The target is a HIRAN domain-containing protein from Bacteroidota.

Target sequence: MNESILPVSPGLLALLSNAETGVIPFTQEIFLLEIDIAGTNHCKEIETVENQIVKEKMLSMKREPDNKFDEYAIAIYCEHVRVGYVPAKLNLVCSRLMDAGKLFFCRVVEKEWEMKWLRITANVYMVE

Starting minibinder: SPEVEAERERLRREAFRLYAEAERLLREVRAGNDSREMILAFLRTYREYKVKYKRLAELSDEESRAKIPKLEAEIRKIDEFIAELQ

Backbone model:
């Protein structure tokens, strides 16, 4: 901002002027891995939010330690609708970090219908 | 403990919502919607996010708890910015 229309301190100007991403100052989004969201075909309500699943959409991640099939399971949500899981073969490190108190989310990279299921590719981030 | 994990999960969900809203507001400010009211809305939402993140850290491992002083300093800095604009 070469020309500020508000008389603000240098610190506030710096906080407001970082335009490289949606990344907020004092916070780092640490990229961990790219995934294809598992089990989207088992999420019966996914069609109610499919139009919101667009590039860069933030999806929330929820630990399911009581999941009888996988104690490391991490469910993924768009709004209040479960849209799938982090693939089991990729979830251990994320699961342990979430259990230690770290905040996680993923951002949509792309989506594509694969005949009978919705393939959603997303990047997983930890927030510091 | 199941109760503590449930509370951490609630806090993660709340923190996620606040972080996403703060990002949206900051993008609007950076795109030119930078009235005092918009900047304050961003700062207050971001402050609330930091408070929830601190609560999550309090219920978490030693490494997370060690970050609480930094989080408190960040909250004080945000409060200084809010005061600057009021």

None of these binders has been made or tested, so every structure and binding effect is a prediction.

## Mutant 1

Q: In the binder's helix 3, Lys67 forms a salt bridge with target Glu128, near Lys102, and Glu74 rests on target Phe26. After Lys67→Trp and Glu74→Phe, is this a worse binder than our reference, the starting design?

A: Yes, it is predicted to bind worse. The rings pack against target Glu128 and Phe26 respectively, but probably cannot make up for the lost salt bridge.

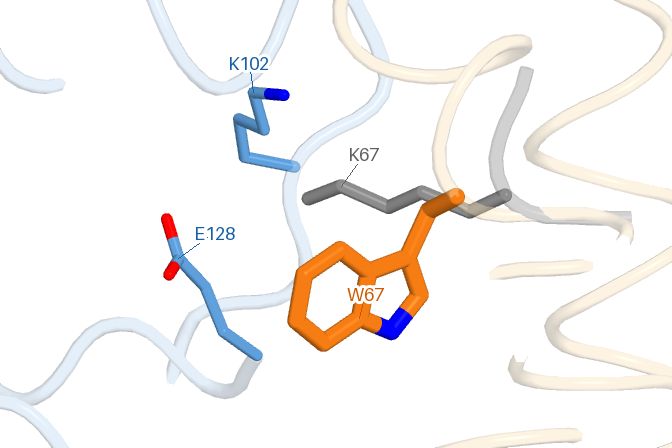
Lys67→Trp is shown with the old side chain gray, the new one orange, and target Lys102 and Glu128 blue. The close-ups each come from a single predicted structure, whose polar contacts are dashed; the discussion ignores those that don't recur across predictions.

## Mutant 2

Q: Binder Ser64, in helix 3, hydrogen-bonds to the backbone of target Ala100. What is the direction of any change in binding with Ser64→Gly?

A: Downward: predicted binding deteriorates. Glycine makes no steady contact, and its flexibility may also loosen the helix.

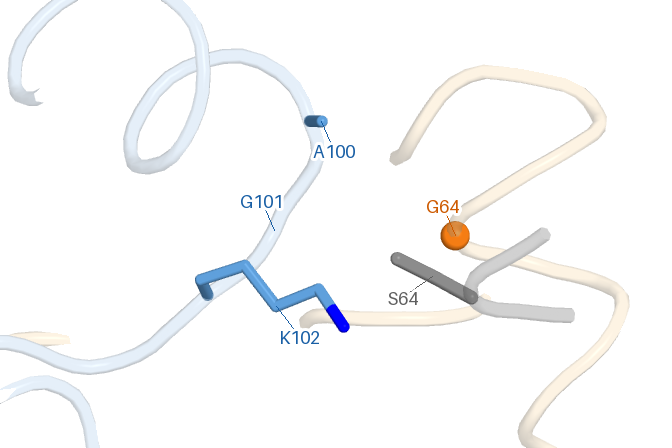
Ser64→Gly appears beside target Ala100, Gly101 and Lys102.

## Mutant 3

Q: Binder Ala22 (helix 1) and Leu56 (helix 2) graze target Ile24 and Gly101 respectively. Which way does affinity move with Ala22→Lys and Leu56→Phe?

A: Sharply downward, in the prediction. The complex cannot be modelled reliably, so the new contacts are unknown. Either larger side chain might crowd the interface.

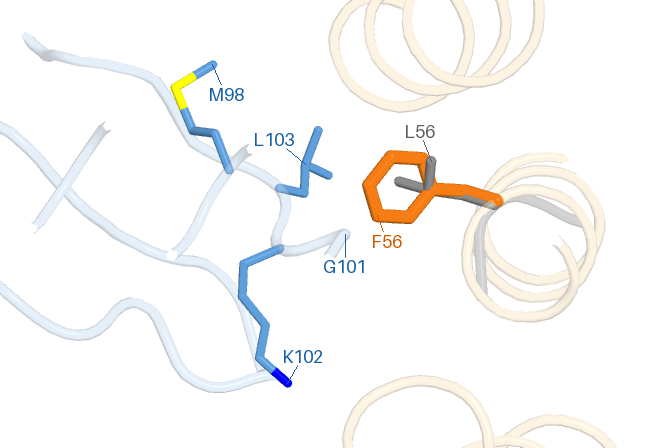
Leu56→Phe is overlaid on the earlier pose, with target Met98, Gly101, Lys102 and Leu103.

## Mutant 4

Q: Return to binder Ser64 and its bond to target Ala100. Does Ser64→Asn make a worse binder than the reference?

A: No, predicted binding is about the same, and serine stays. Asparagine keeps the bond and leans on target Lys102, suggesting that either neutral hydrogen-bond donor serves.

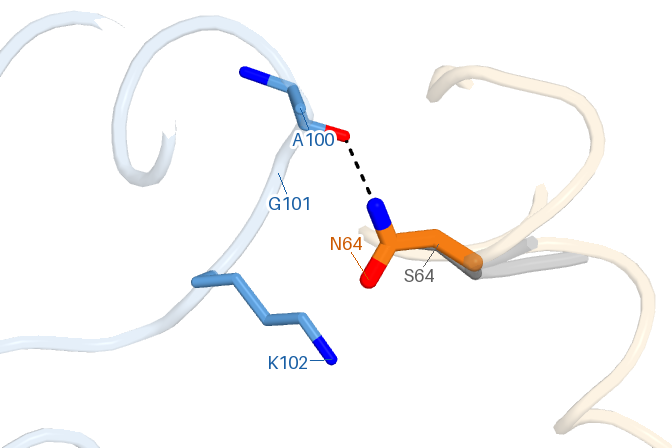
Ser64→Asn is drawn with target Ala100, Gly101 and Lys102.

## Mutant 5

Q: Binder Tyr53 (helix 2) touches target Leu103 and hydrogen-bonds to Val127's backbone. Binder Phe81 (helix 3) covers target Gly11, Leu12 and Leu15. In which direction, if any, does binding change with Tyr53→Phe and Phe81→Tyr?

A: Upward: predicted binding improves, making this the reference. Phe53 loses the bond but packs against target Leu103 and Glu128, while Tyr81 keeps the same partners. Better packing at 53 might contribute, though the pair does not separate the effects.

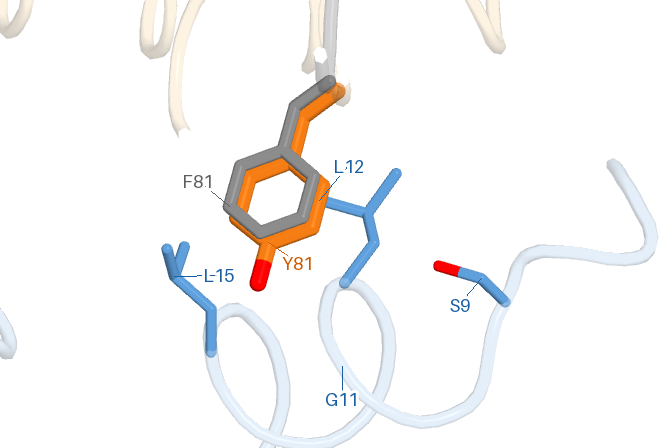
Phe81→Tyr appears with target Ser9, Gly11, Leu12 and Leu15.

## Mutant 6

Q: Binder Tyr49 (helix 2) lies against target Leu103, and the binder's loop residue Ser60 brushes target Ala100 and Gly101. Where does affinity go with Tyr49→Gly and Ser60→Glu?

A: Steeply downward, as computed. Neither new residue holds a contact, and binder Arg12 loses target Met98 and Leu103. Uncovering hydrophobic Leu103 is a plausible cause, but the glutamate may share the blame.

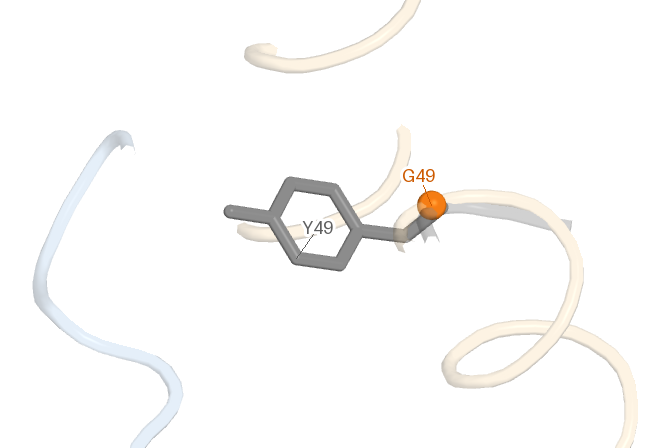
Tyr49→Gly is shown with the old binder overlaid on the new pose and no target residue near enough to draw.

## Mutant 7

Q: Binder Tyr46 (helix 2) touches target Ile24 and Phe26 and hydrogen-bonds to target Thr27 and Pro25's backbone. Is the binder worse after Tyr46→Leu?

A: No, it is predicted to bind better and becomes the reference. Leucine only skims target Ile24, Pro25 and Phe26, but binder Phe42 now reaches Pro25, and binder Tyr19 and Phe53 reach target Val127. The smaller residue may let its neighbours settle closer.

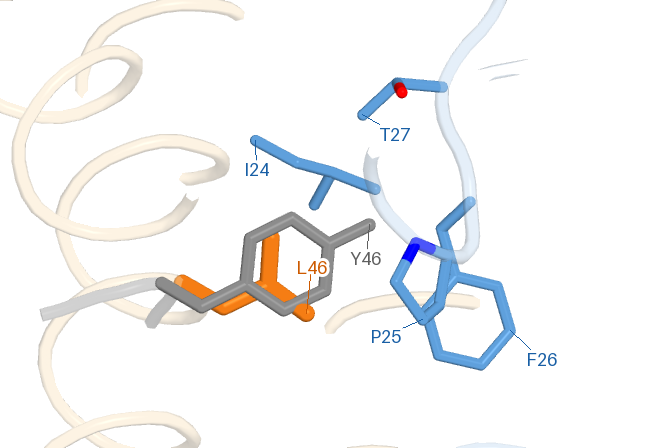
Tyr46→Leu sits beside target Ile24, Pro25, Phe26 and Thr27.

## Mutant 8

Q: Binder Glu9 (helix 1) rests on target Lys62, and Glu63 (helix 3) hardly reaches target Lys102. How, if at all, does binding shift with Glu9→Gln and Glu63→Asp?

A: No real change is predicted, so neither is kept. Gln9 hydrogen-bonds to target Arg63's backbone. Asp63 forms a salt bridge with Lys102, perhaps offset by repulsion from target Glu128.

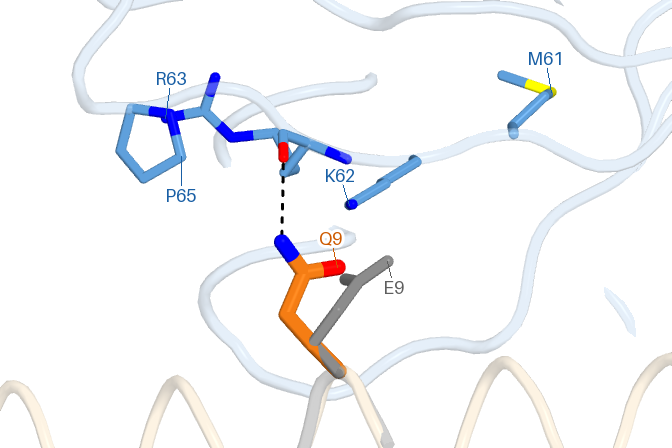
Glu9→Gln appears with target Met61, Lys62, Arg63 and Pro65.

## Mutant 9

Q: The binder's loop residue Asp61 grazes target Ala100 and Lys102, and binder Ser64 now hydrogen-bonds to that lysine. Which way does affinity move with Asp61→Leu and Ser64→Asp?

A: Downward, by prediction. Leu61 only brushes Ala100, while Asp64 gains a salt bridge with Lys102. These contacts do not explain the decline.

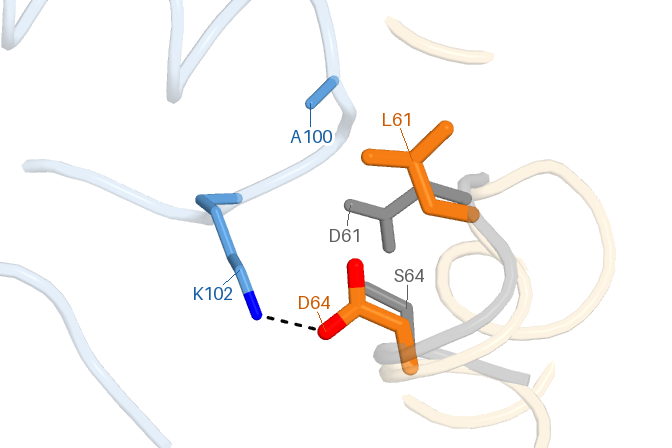
Asp61→Leu and Ser64→Asp are drawn with target Ala100 and Lys102.

## Mutant 10

Q: Binder Tyr81 covers target Gly11, Leu12 and Leu15. Does the reversal Tyr81→Phe give a worse binder?

A: No, modelled binding is about the same, and tyrosine stays. The contacts persist, so the hydroxyl seems dispensable, pointing to Phe53 as the likelier source of mutant 5's gain.

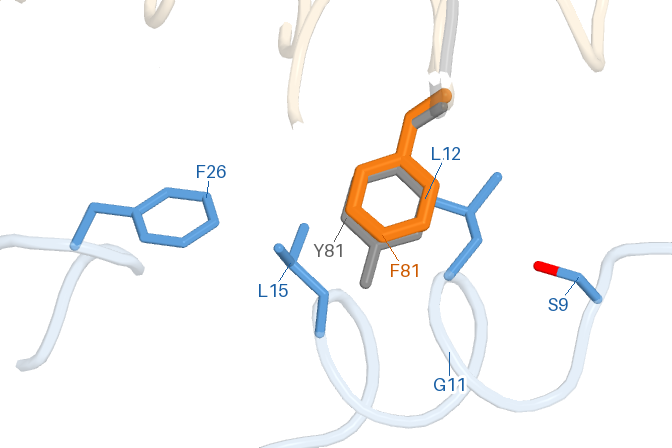
Tyr81→Phe appears among target Ser9, Gly11, Leu12, Leu15 and Phe26.

## Mutant 11

Q: Binder Lys67 still pairs with target Glu128, and Glu74 touches target Phe26. What direction does binding take with Lys67→Val and Glu74→Leu?

A: Downward: predicted binding deteriorates greatly. Val67 has no lasting contact, and although Leu74 holds Phe26, binder Lys77 loses it. As in mutant 1, the missing salt bridge is a suspect, but position 74 changes both times too.

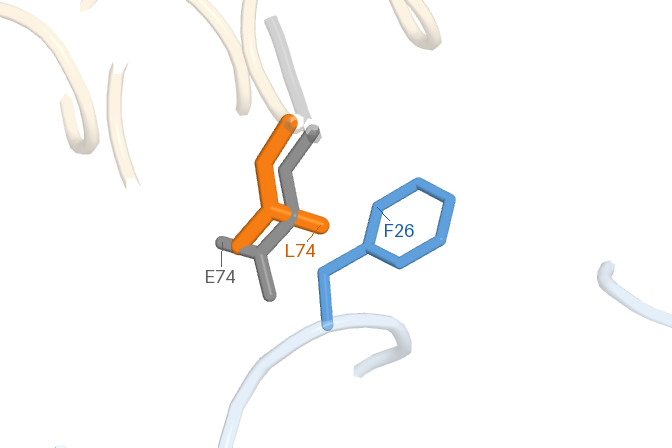
Glu74→Leu is shown against target Phe26.

## Mutant 12

Q: In helix 1, binder Arg12 touches target Leu103 and hydrogen-bonds to Met98's backbone. Binder Glu23 touches target Val23, Ile24 and Met58, pairing with target Arg107 close to Glu29. Where does affinity move with Arg12→Gln and Glu23→Ile?

A: Upward, as predicted, and both enter the reference. Gln12 hydrogen-bonds to the backbones of target Met98 and Lys102, while Ile23 packs against Ile24 and Met58. The added bond could help, as could replacing a charge near Glu29 with a hydrophobic group.

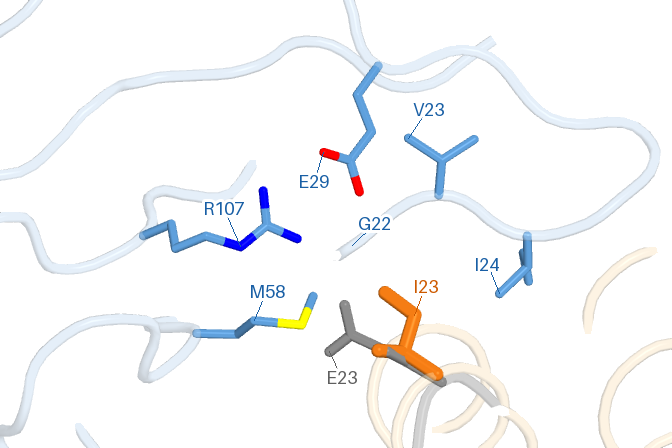
Glu23→Ile appears with target Val23, Ile24, Glu29, Met58 and Arg107.

## Mutant 13

Q: Binder Ala15 (helix 1) meets target Leu103, and Ile39 (helix 2) meets target Leu16. Is the binder worse after Ala15→Met and Ile39→Trp?

A: Yes, it is expected to bind worse. Both keep their partners and Trp39 adds target Leu12, but binder Phe42 loses Leu16 and binder Phe53 loses target Leu103 and Val127. The extra bulk may displace these rings.

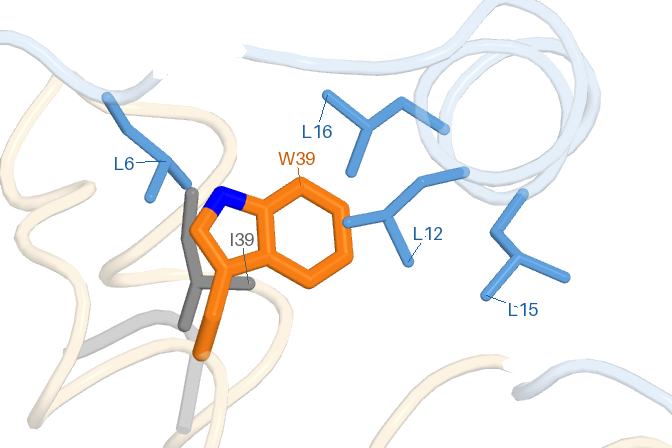
Ile39→Trp is drawn with target Leu6, Leu12, Leu15 and Leu16.

## Mutant 14

Q: Binder Leu56 now lies against target Gly101. In which direction, if any, does Leu56→His change binding?

A: Downward: predicted binding falls sharply. Histidine hydrogen-bonds to Gly101's backbone and touches target Leu103, but binder Ala15 loses Leu103 and binder Gln12 switches partners. A polar ring probably fits poorly here, disturbing its neighbours.

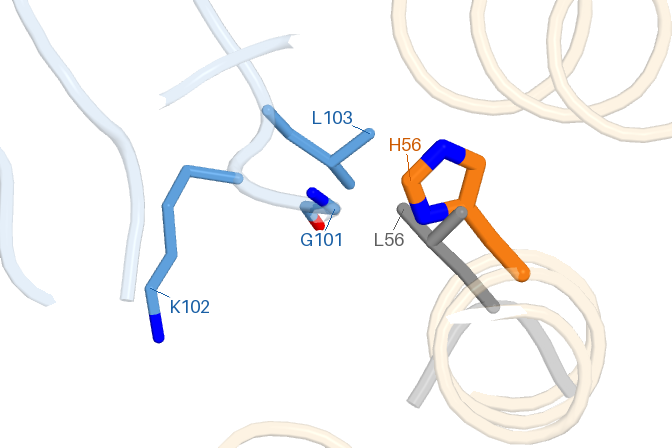
Leu56→His sits beside target Gly101, Lys102 and Leu103.

## Mutant 15

Q: Binder Leu46 touches target Ile24, and Phe53 touches target Leu103, Val127 and Glu128. Which way does affinity move with Leu46→Tyr and Phe53→Tyr?

A: Nowhere much; predicted affinity stays put, as does the reference. The tyrosines regain their original hydrogen bonds, while binder Phe42 loses target Pro25. The earlier gains at these positions may therefore depend on the surrounding sequence.

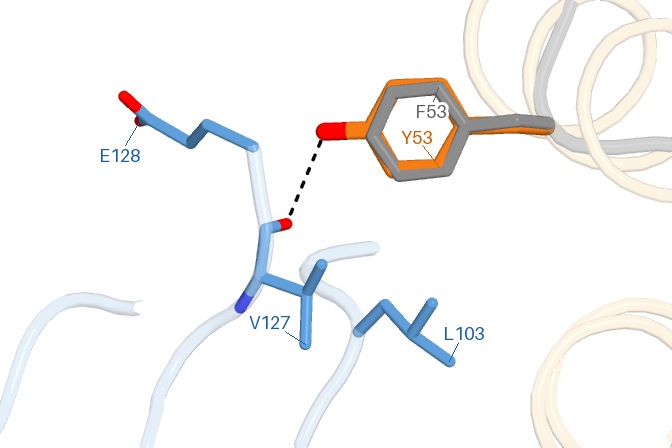
Phe53→Tyr appears with target Leu103, Val127 and Glu128.

## Mutant 16

Q: Binder Ile39 contacts target Leu16, and Leu85 (helix 3) contacts target Leu12. Do Ile39→Arg and Leu85→Val make a worse binder?

A: No, computed binding is about the same, and neither is kept. Arg39 still rests on Leu16, presumably through its hydrocarbon stem, while Val85 just grazes target Ile5 and Leu12.

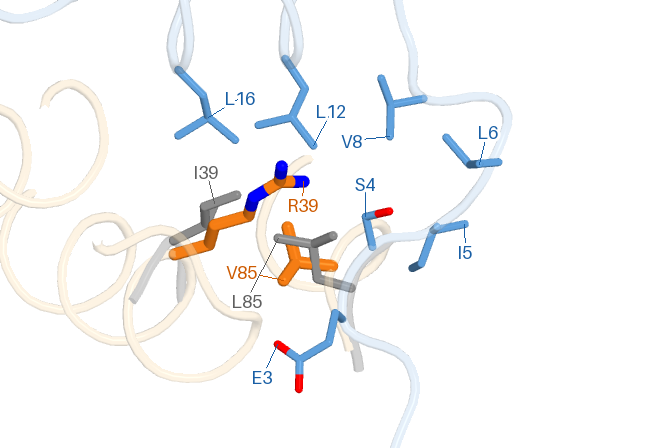
Ile39→Arg and Leu85→Val are shown with target residues including Ile5, Leu12 and Leu16.

## The resulting design

The best design is mutant 12, predicted to bind far better than the start. It carries Arg12→Gln, Glu23→Ile, Tyr46→Leu, Tyr53→Phe and Phe81→Tyr.

Final sequence: SPEVEAERERLQREAFRLYAEAIRLLREVRAGNDSREMILAFLRTLREYKVKFKRLAELSDEESRAKIPKLEAEIRKIDEYIAELQ

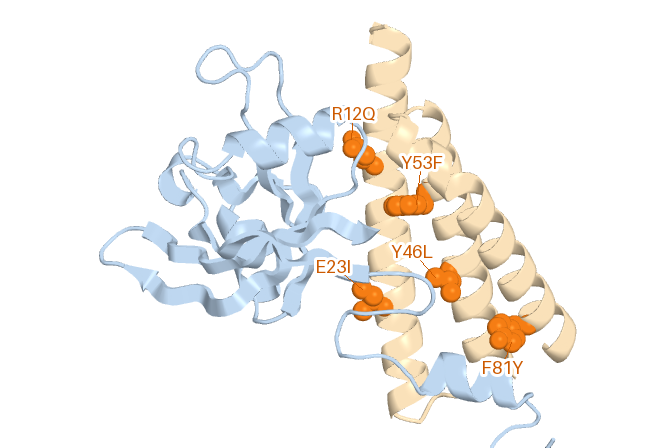
The final complex shows the target in pale blue, the binder in pale orange and the substituted side chains as orange spheres.

## What this target wants

The predictions favor a broad hydrophobic face. Binder Phe16 and Tyr19, never varied, cover target Met58 and Phe105. Binder Ala15, Tyr49 and Phe53 surround target Leu103, while binder Ile23 and Leu46 meet target Ile24. Either phenylalanine or tyrosine at binder position 81 suits target Leu12 and Leu15, and tyrosines at 46 and 53 together are tolerated in the final sequence.

Around that face, they favor neutral hydrogen-bonding residues at binder positions 12 and 64, though Gln12 is only tried alongside Ile23. They also favor keeping binder Leu56, and Lys67 with Glu74, preserving the lysine's salt bridge to target Glu128.

They disfavor glycine at 64 and histidine at 56 and, on the evidence of paired substitutions, removing the ring at 49 or combining Met15 with Trp39. A new contact is no guarantee of stronger predicted binding, especially when neighbouring residues lose theirs.